# Fitting a three-helix minibinder to a DUF664 protein

Exposed aromatic rings invite greasy partners, while charged side chains are costly to bury without an opposite charge or a hydrogen bond nearby. This site, on a DUF664 domain-containing protein from a Spirochaetaceae bacterium, mixes the two. Its loops carry phenylalanines beside aspartates and a lysine, and its helices and strands add arginines and more hydrophobic surface. A binder has to accommodate both kinds of chemistry within a few helical turns.

All structures here are predictions, and every shift in binding is a computer model's judgment of those interfaces, not a measurement.

Target sequence: MEKSGTIGERRTNTMDELAELARYNSLTNVELGQLLSNLTEEQLTRTIGGFYNSITRTANHILLADIVWLRRITRGVSDVAALESELPEVDKFDFDAVPWPHLDRYLPVRETVDALLERLVAMIPDAKRTVPFSYVRANGNQYENLIAHVLLHVFNHQTHHRGQIALMLDELGVENDYSNLIWKV

Starting binder, 67 residues: MSLSERLERAYELFRRTVELLIASGRDNPDLPDMIALLEYIERQMNQEGRTEAEEEEMLQELFDFFI

Predicted starting complex, target first:
């Protein structure tokens, strides 16, 4: 932590919304994981609805997308390049992949990726967040986005699908509430 | 769901996304590559004798654009 509370510091302007989203995401995923650990495999894999059909498939989709974006950022942004070696290995990325079909395999990876996201946000200087970085997609072509836009996308994507999981939990009769970011910041 | 059925479902979602982006009229610098991928997959889906590996590659390319 390099920030200071000395006279002249812009502490009223030092709120870090991306760091708050990363922390919120991490805390919420822990709470969700604890709740999911009380469910049976049948409940976790039951076809309920949504594009990904079940809690397990939706959770795997989120985690796969997070890993792809983390890999792009660590390869395109020198400040966080050292984190690349800590990324989970995944053999296949597609709409239908379920690399972590059971919670005992899924939860440690989710936790590792959440910690990496928090560290990554903390390592990127504020001034660099509005700078584009380049990455390569599967087609071999280069693309550009602002670092901040990509991080916003990652956290928004997680929240979107977590809402789908919450709805599936509602259909299973399982009480849940993942709507109150304000209580975790 | 079979691999071919998964490819069709992913293709339909991607096609709808591309159509919405075109209809929006907003500049999207990725749109030409998305259109090229869409057209490539359409040509492949009209071919007989696609291998499992070819279908898996198409699914990965679609996933990479969609996330």

In the starting model, binder helix 1 lies against target F51, F95 and D96, and helix 2 reaches target N141 and Y143. Helix 3 sets F63 against target L64 and the F93–F95 loop, and pairs D64 with target R72. Each step changes the working design, the best one so far, and is compared with it.

## Step 1: F63W/F66W

Putting F63W/F66W into helix 3 is predicted to boost binding. W63 keeps the phenylalanine's contacts with target L64, F93, D94 and F95, and its larger ring also reaches H61, A65 and V68. W66 loses the steady hold that F66 had on target F95. Fuller occupation of the hydrophobic surface around W63 is the likelier explanation, though the changes are not tested separately. Both enter the working design.

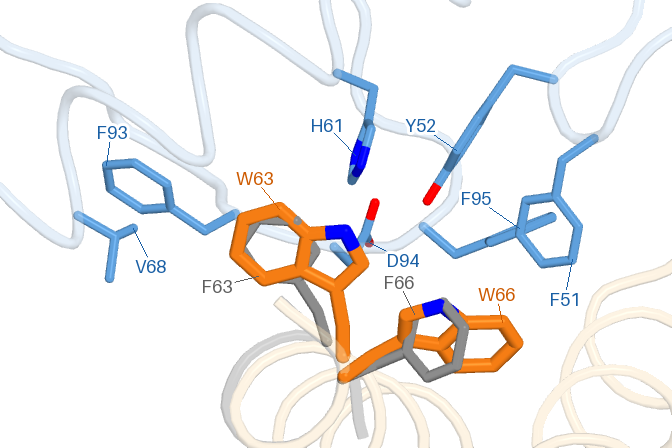
F63W/F66W, with old side chains in gray, new ones in orange and target residues, including H61, V68, F93 and F95, in blue. The close-ups each come from a single predicted structure, whose polar contacts are dashed; the discussion ignores those that don't recur across predictions.

## Step 2: E56K/F65V

With E56K/F65V, computed binding goes down. Reversing the charge at binder position 56 breaks a salt bridge to target K92, and the lysine settles against F95. Where F65 leaned on target R137 and Y143, the small valine only grazes R137 and N139. The whole binder shifts, and its L13 leaves target F51. Either change could be responsible, and neither is kept.

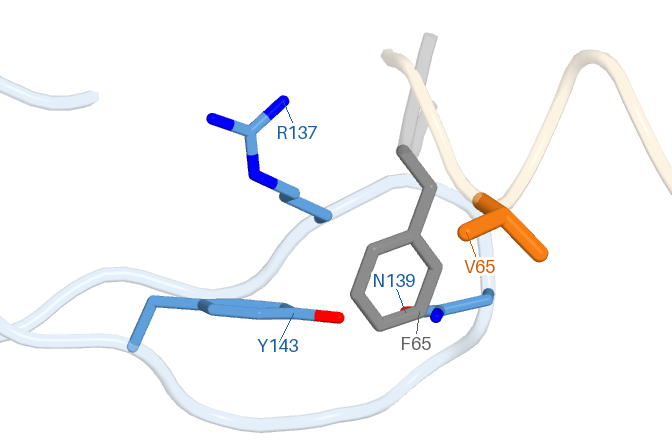
F65V beside target R137, N139 and Y143.

## Step 3: L59I/F65L

Predicted binding is improved by L59I/F65L. Binder L59 had no steady partner, whereas I59 rests against target D94. L65 retains the contact with target Y143 and trades side-chain packing on R137 for a hydrogen bond from its own backbone. In helix 1, R6 gains a salt bridge to target D94 and L13 reaches F95, so the benefit may come from a better overall seating. Both changes stay.

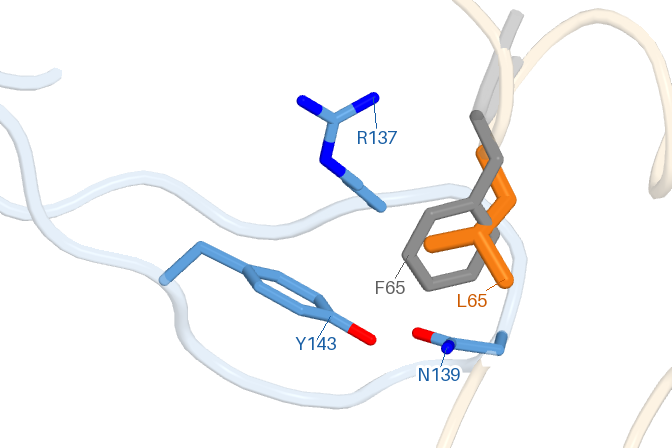
F65L with target R137, N139 and Y143.

## Step 4: D30W/W66S

D30W/W66S leaves predicted binding essentially unchanged. In helix 2, W30 spans target R137 and Y143, where the aspartate met only Y143. In helix 3, W66 has by now settled against target F95, which serine scarcely reaches. A gain and a loss may cancel, or both may matter little. The working design stays as it is.

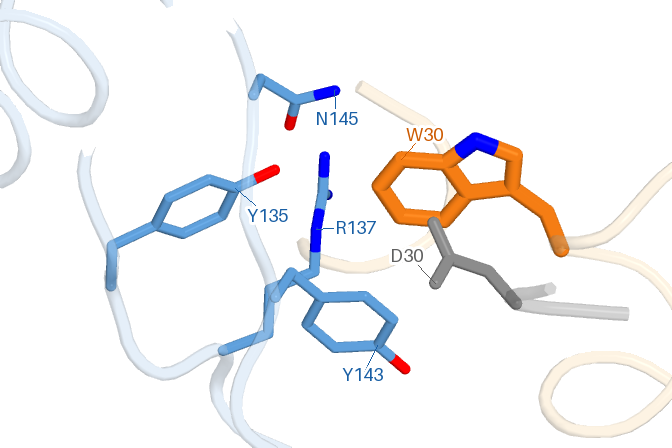
D30W near target Y135, R137, Y143 and N145.

## Step 5: Q60R/W63K

Q60R/W63K makes a far poorer predicted binder, one the model cannot place with confidence. There are no reliable new contacts to read, but the old ones suggest why. Lysine puts a charge where W63 covered target L64, A65, V68 and the F93–F95 loop, while arginine adds a positive charge where Q60 touched target K92. The pair is discarded.

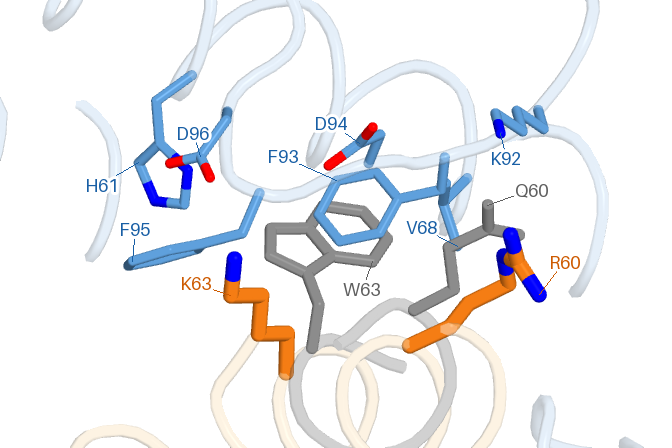
Q60R/W63K shown with target H61, V68 and the K92–D96 loop.

## Step 6: L3V/D30L/E61L

The modelled interaction gets stronger with L3V/D30L/E61L. Binder L30 lies across target R137 and Y143, and L61 finds A138, where the glutamate had no lasting contact. Position 3 in helix 1 has no steady partner before or after. Binder E56 also regains its salt bridge to target K92. Leucine plausibly suits the tyrosine ring, the alanine and the arginine's hydrocarbon stem better than the acids did. All three changes carry forward.

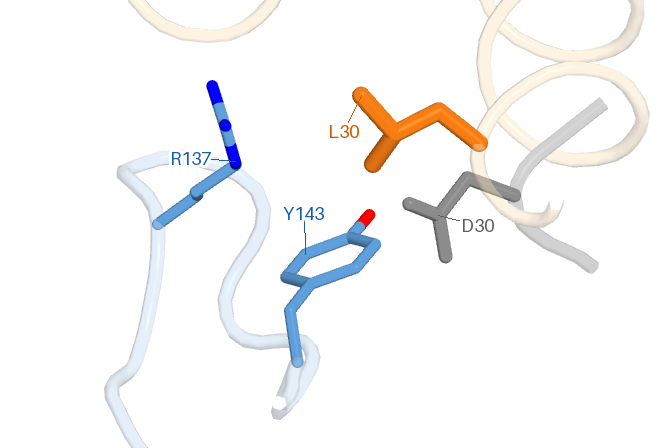
D30L against target R137 and Y143.

## Step 7: L13A/L30Q/D64T

After L13A/L30Q/D64T, computed binding goes down sharply. Each binder helix gives something up. A13 only brushes target F51, where leucine bridged F51 and F95. Q30 keeps target Y143 but loses R137. T64 still touches target A138, but lacks the aspartate's salt bridge to R72 and its hydrogen bond to the A138 backbone. The blame cannot be divided, and all three are dropped.

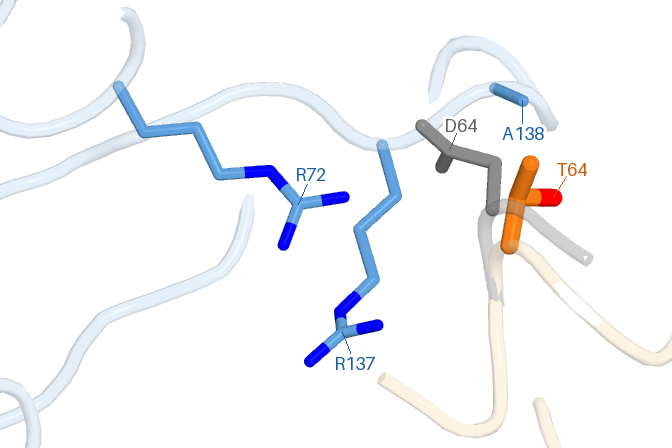
D64T beside target R72, R137 and A138.

## Step 8: L61G/D64N

L61G/D64N is predicted to diminish binding. Asparagine is close to aspartate in shape and preserves the hydrogen bonds at binder position 64, including the one to the backbone of target A138. Being neutral, it cannot form the salt bridge to R72. Glycine removes L61's contact with target A138 and may also loosen helix 3. The working design keeps L61 and D64.

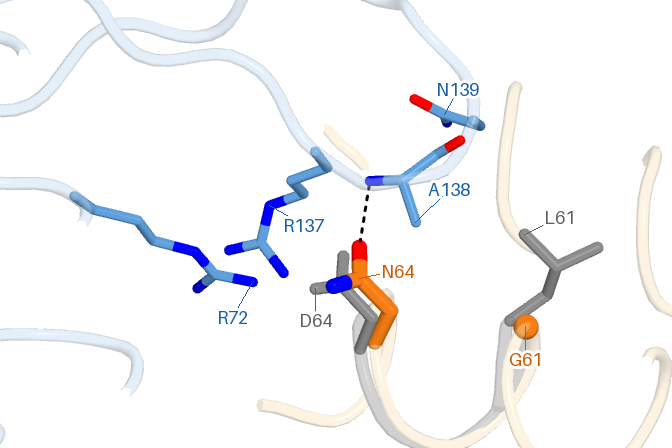
L61G/D64N with target R72, R137, A138 and N139.

## Step 9: L61T/D64A

Predicted binding is greatly reduced with L61T/D64A, and no dependable bound arrangement emerges. Alanine offers neither the charge that paired with target R72 nor a side-chain acceptor for the A138 backbone. Threonine offers A138 less hydrophobic surface than leucine. The contrast with step 8 suggests that the side-chain hydrogen bond at binder position 64 matters, although position 61 differs too. Neither change is adopted.

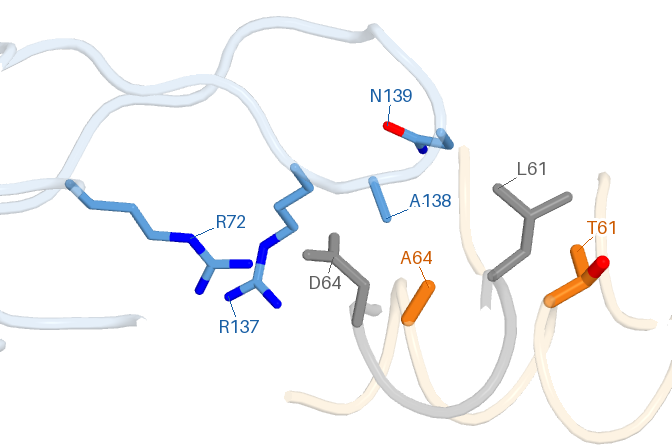
L61T/D64A alongside target R72, R137, A138 and N139.

## Step 10: A10G/Q60V/L65W

The modelled interaction gets much weaker with A10G/Q60V/L65W. In helix 1, glycine gives up the alanine's contact with target F95. V60 leaves target K92 and only skims F93, D94 and A138. W65 does lie against target R137 and Y143, but the leucine's backbone hydrogen bond to R137 is gone. Binder R6 and R9 lose polar links to target D94 and F51, suggesting a disturbance across the interface. The set is rejected.

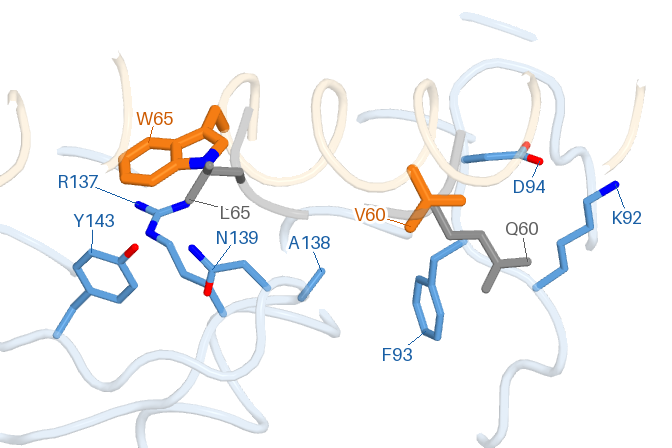
Q60V/L65W with target K92–D94, R137–N139 and Y143.

## Step 11: A10Y/D64P/L65M

A10Y/D64P/L65M is predicted to diminish binding severely, leaving the binder's position uncertain. Proline removes the charge facing target R72 and tends to distort a helix, here just where binder residues 64 and 65 bonded to the target through their backbone. Tyrosine may also crowd target F95, which the small A10 already touched. The methionine's effect cannot be separated out, and none of the three is retained.

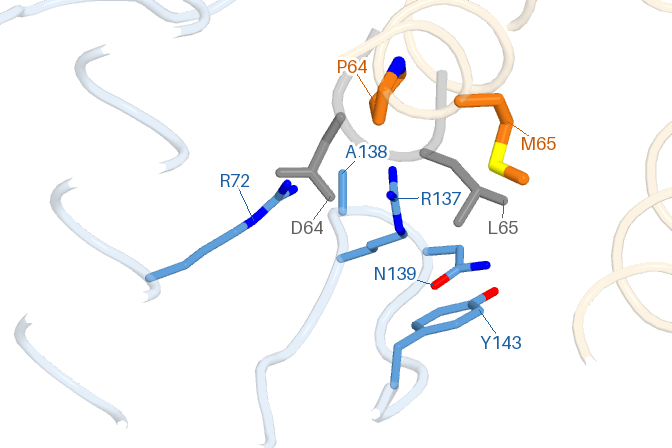
D64P/L65M shown with target R72, R137, A138, N139 and Y143.

## Step 12: R9K/L65E/W66Y

R9K/L65E/W66Y is a poorer predicted binder. Like the arginine, K9 touches target F51, bonds to its backbone and sits near the positive R57. Y66 keeps the contact with target F95. E65 even adds hydrogen bonds to target N139 and Y143, though binder L30 slips off R137. These contacts do not readily explain the decline; one possibility is the cost of pulling glutamate out of water. The changes are set aside.

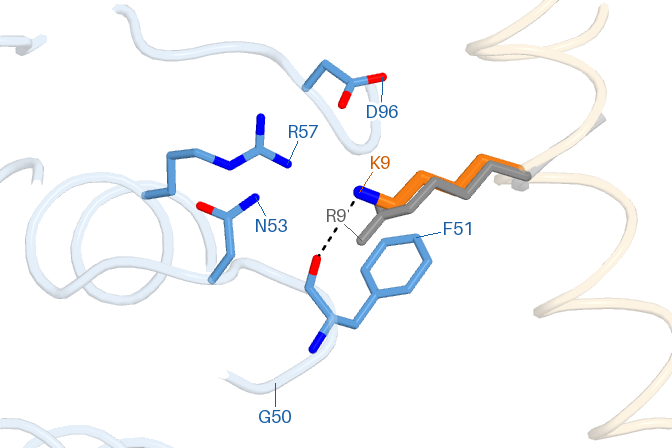
R9K near target G50, F51, N53, R57 and D96.

## Step 13: Q60V/L65T

With Q60V/L65T, computed binding goes down a long way. V60 again abandons target K92, and T65 makes no steady contact, losing the backbone bond to R137. Binder L30 leaves target R137 and I67 leaves W69. A new salt bridge from binder D64 to R137 does not make up for it. Valine and threonine both branch near the backbone and are relatively poor helix formers, which may unsettle helix 3. Neither is kept.

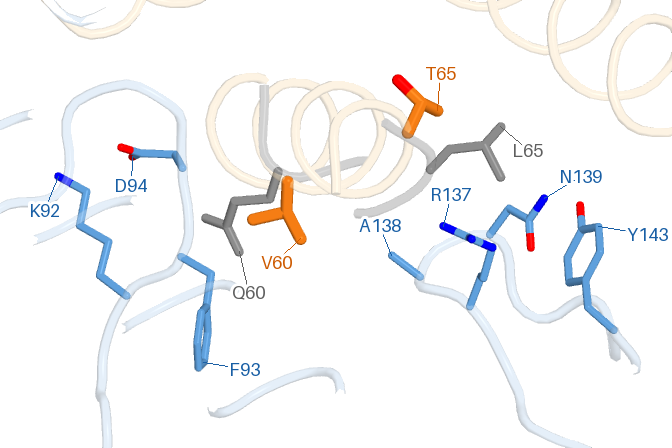
Q60V/L65T with target K92–D94, R137–N139 and Y143.

## Step 14: R6M/L61W

Predicted binding is heavily reduced by R6M/L61W. Binder R6 formed salt bridges with target D94 and D96; methionine can form neither and lies against F95 instead. The bulky W61 meets target N139 in place of A138. Binder R9 also loses its bond to the target F51 backbone, and A10 leaves F95. Helix 1 seems to lose its footing, though either change could contribute. Both are discarded.

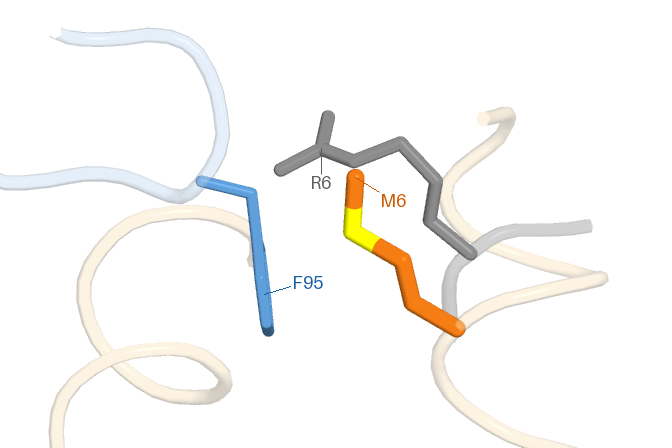
R6M beside target F95, with the old binder overlaid on the new pose.

## Step 15: E57R/L62M/W66L

E57R/L62M/W66L is predicted to boost binding. Binder L62 hardly reached target F95, but the longer, flexible methionine rests against it. L66 keeps the tryptophan's contact with that ring, and binder I59 joins in. Binder position 57 has no steady target contact in either form. A snugger aliphatic cluster around F95 is a plausible cause, and the gain comes despite Q60 leaving target K92 and L65 losing its bond to R137. All three changes join the working design.

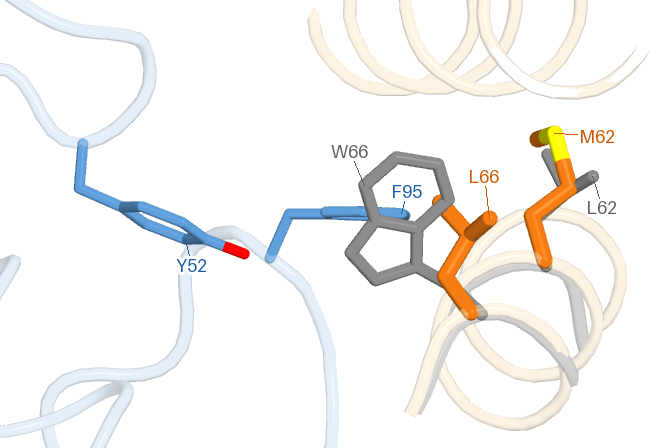
L62M/W66L with target Y52 and F95.

## Step 16: S4A/A10G/E55S

Predicted binding is about unchanged with S4A/A10G/E55S. Binder positions 4 and 55 have no lasting target partners before or after. G10 only brushes target F51 and F95, while W63 gains a hydrogen bond to target H61. Glycine at position 10 is tolerated here, which points toward Q60V or L65W as the trouble in step 10, albeit in a different background. These changes are not carried forward.

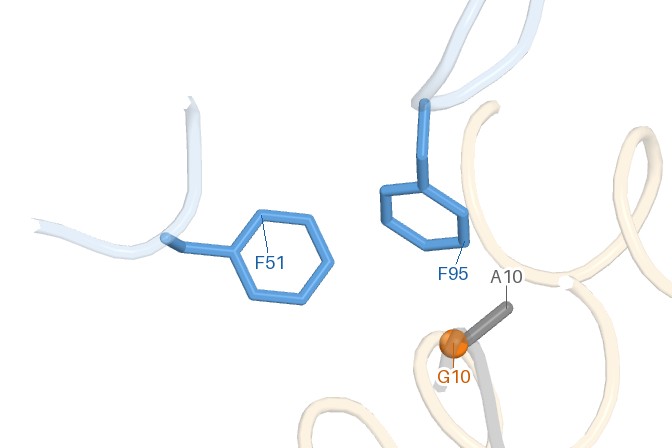
A10G near target F51 and F95.

## Step 17: R9Y/I59M/D64Y

The modelled interaction gets far weaker with R9Y/I59M/D64Y. Y9 still touches target F51 but loses the bond to its backbone, along with the salt bridge that R9 now makes to D96. M59 makes only glancing contact with target D94 and F95, where isoleucine sat firmly. Y64 reaches target V68 and F93, yet forfeits the R72 salt bridge and the hydrogen bond to the A138 backbone. Extra ring surface apparently cannot offset these losses, and the set is dropped.

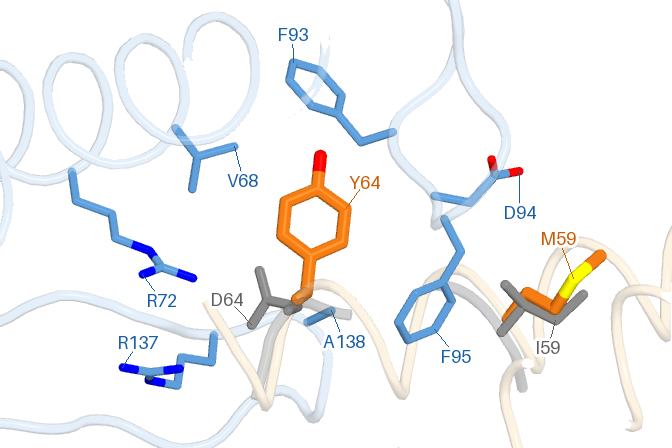
I59M/D64Y with target V68, R72, F93–F95, R137 and A138.

## The final design

The best design is the one from step 15, which differs from the start by L3V/D30L/E57R/L59I/E61L/L62M/F63W/F65L/F66L. It is a far better predicted binder than the starting sequence, and its interface is modelled with confidence.

Final binder: MSVSERLERAYELFRRTVELLIASGRDNPLLPDMIALLEYIERQMNQEGRTEAEEERMIQLMWDLLI

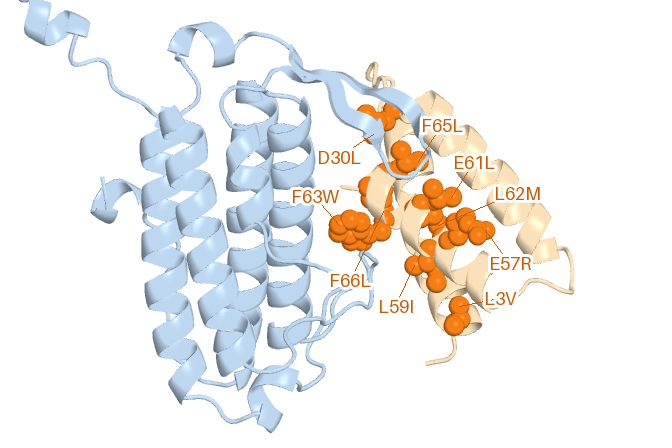
The final complex, with the target in pale blue, the binder in pale orange and side chains that differ from the start as orange spheres.

## What this target wants

Every step combines changes, so these preferences are inferred from patterns.

The predictions favor a large aromatic at binder position 63, where tryptophan covers target L64, A65, V68 and the F93–F95 loop. Around target F95 they favor aliphatic side chains: binder L13, which also meets F51, plus I59, M62 and L66. Binder position 10 can stay small. On the other flank, leucines at binder positions 30 and 61 suit target R137/Y143 and A138/N139, and binder I67 tucks against target A65 and W69.

They also favor specific polar partners. Binder D64 pairs with target R72 and bonds to the A138 backbone, and every design that replaces it is a poorer predicted binder. Binder R6 and R9 meet target D94 and D96, with R9 also bonding to the F51 backbone. Binder E56 pairs with target K92, and binder D33 bonds to target N141 and Y143.

The predictions argue against a positive charge at binder position 63, trading the charged anchors for hydrophobic bulk, and placing glycine, proline, valine or threonine at binder positions 60, 61, 64 or 65. They favor leaving Q60 and L65 alone, although the final contacts do not explain why.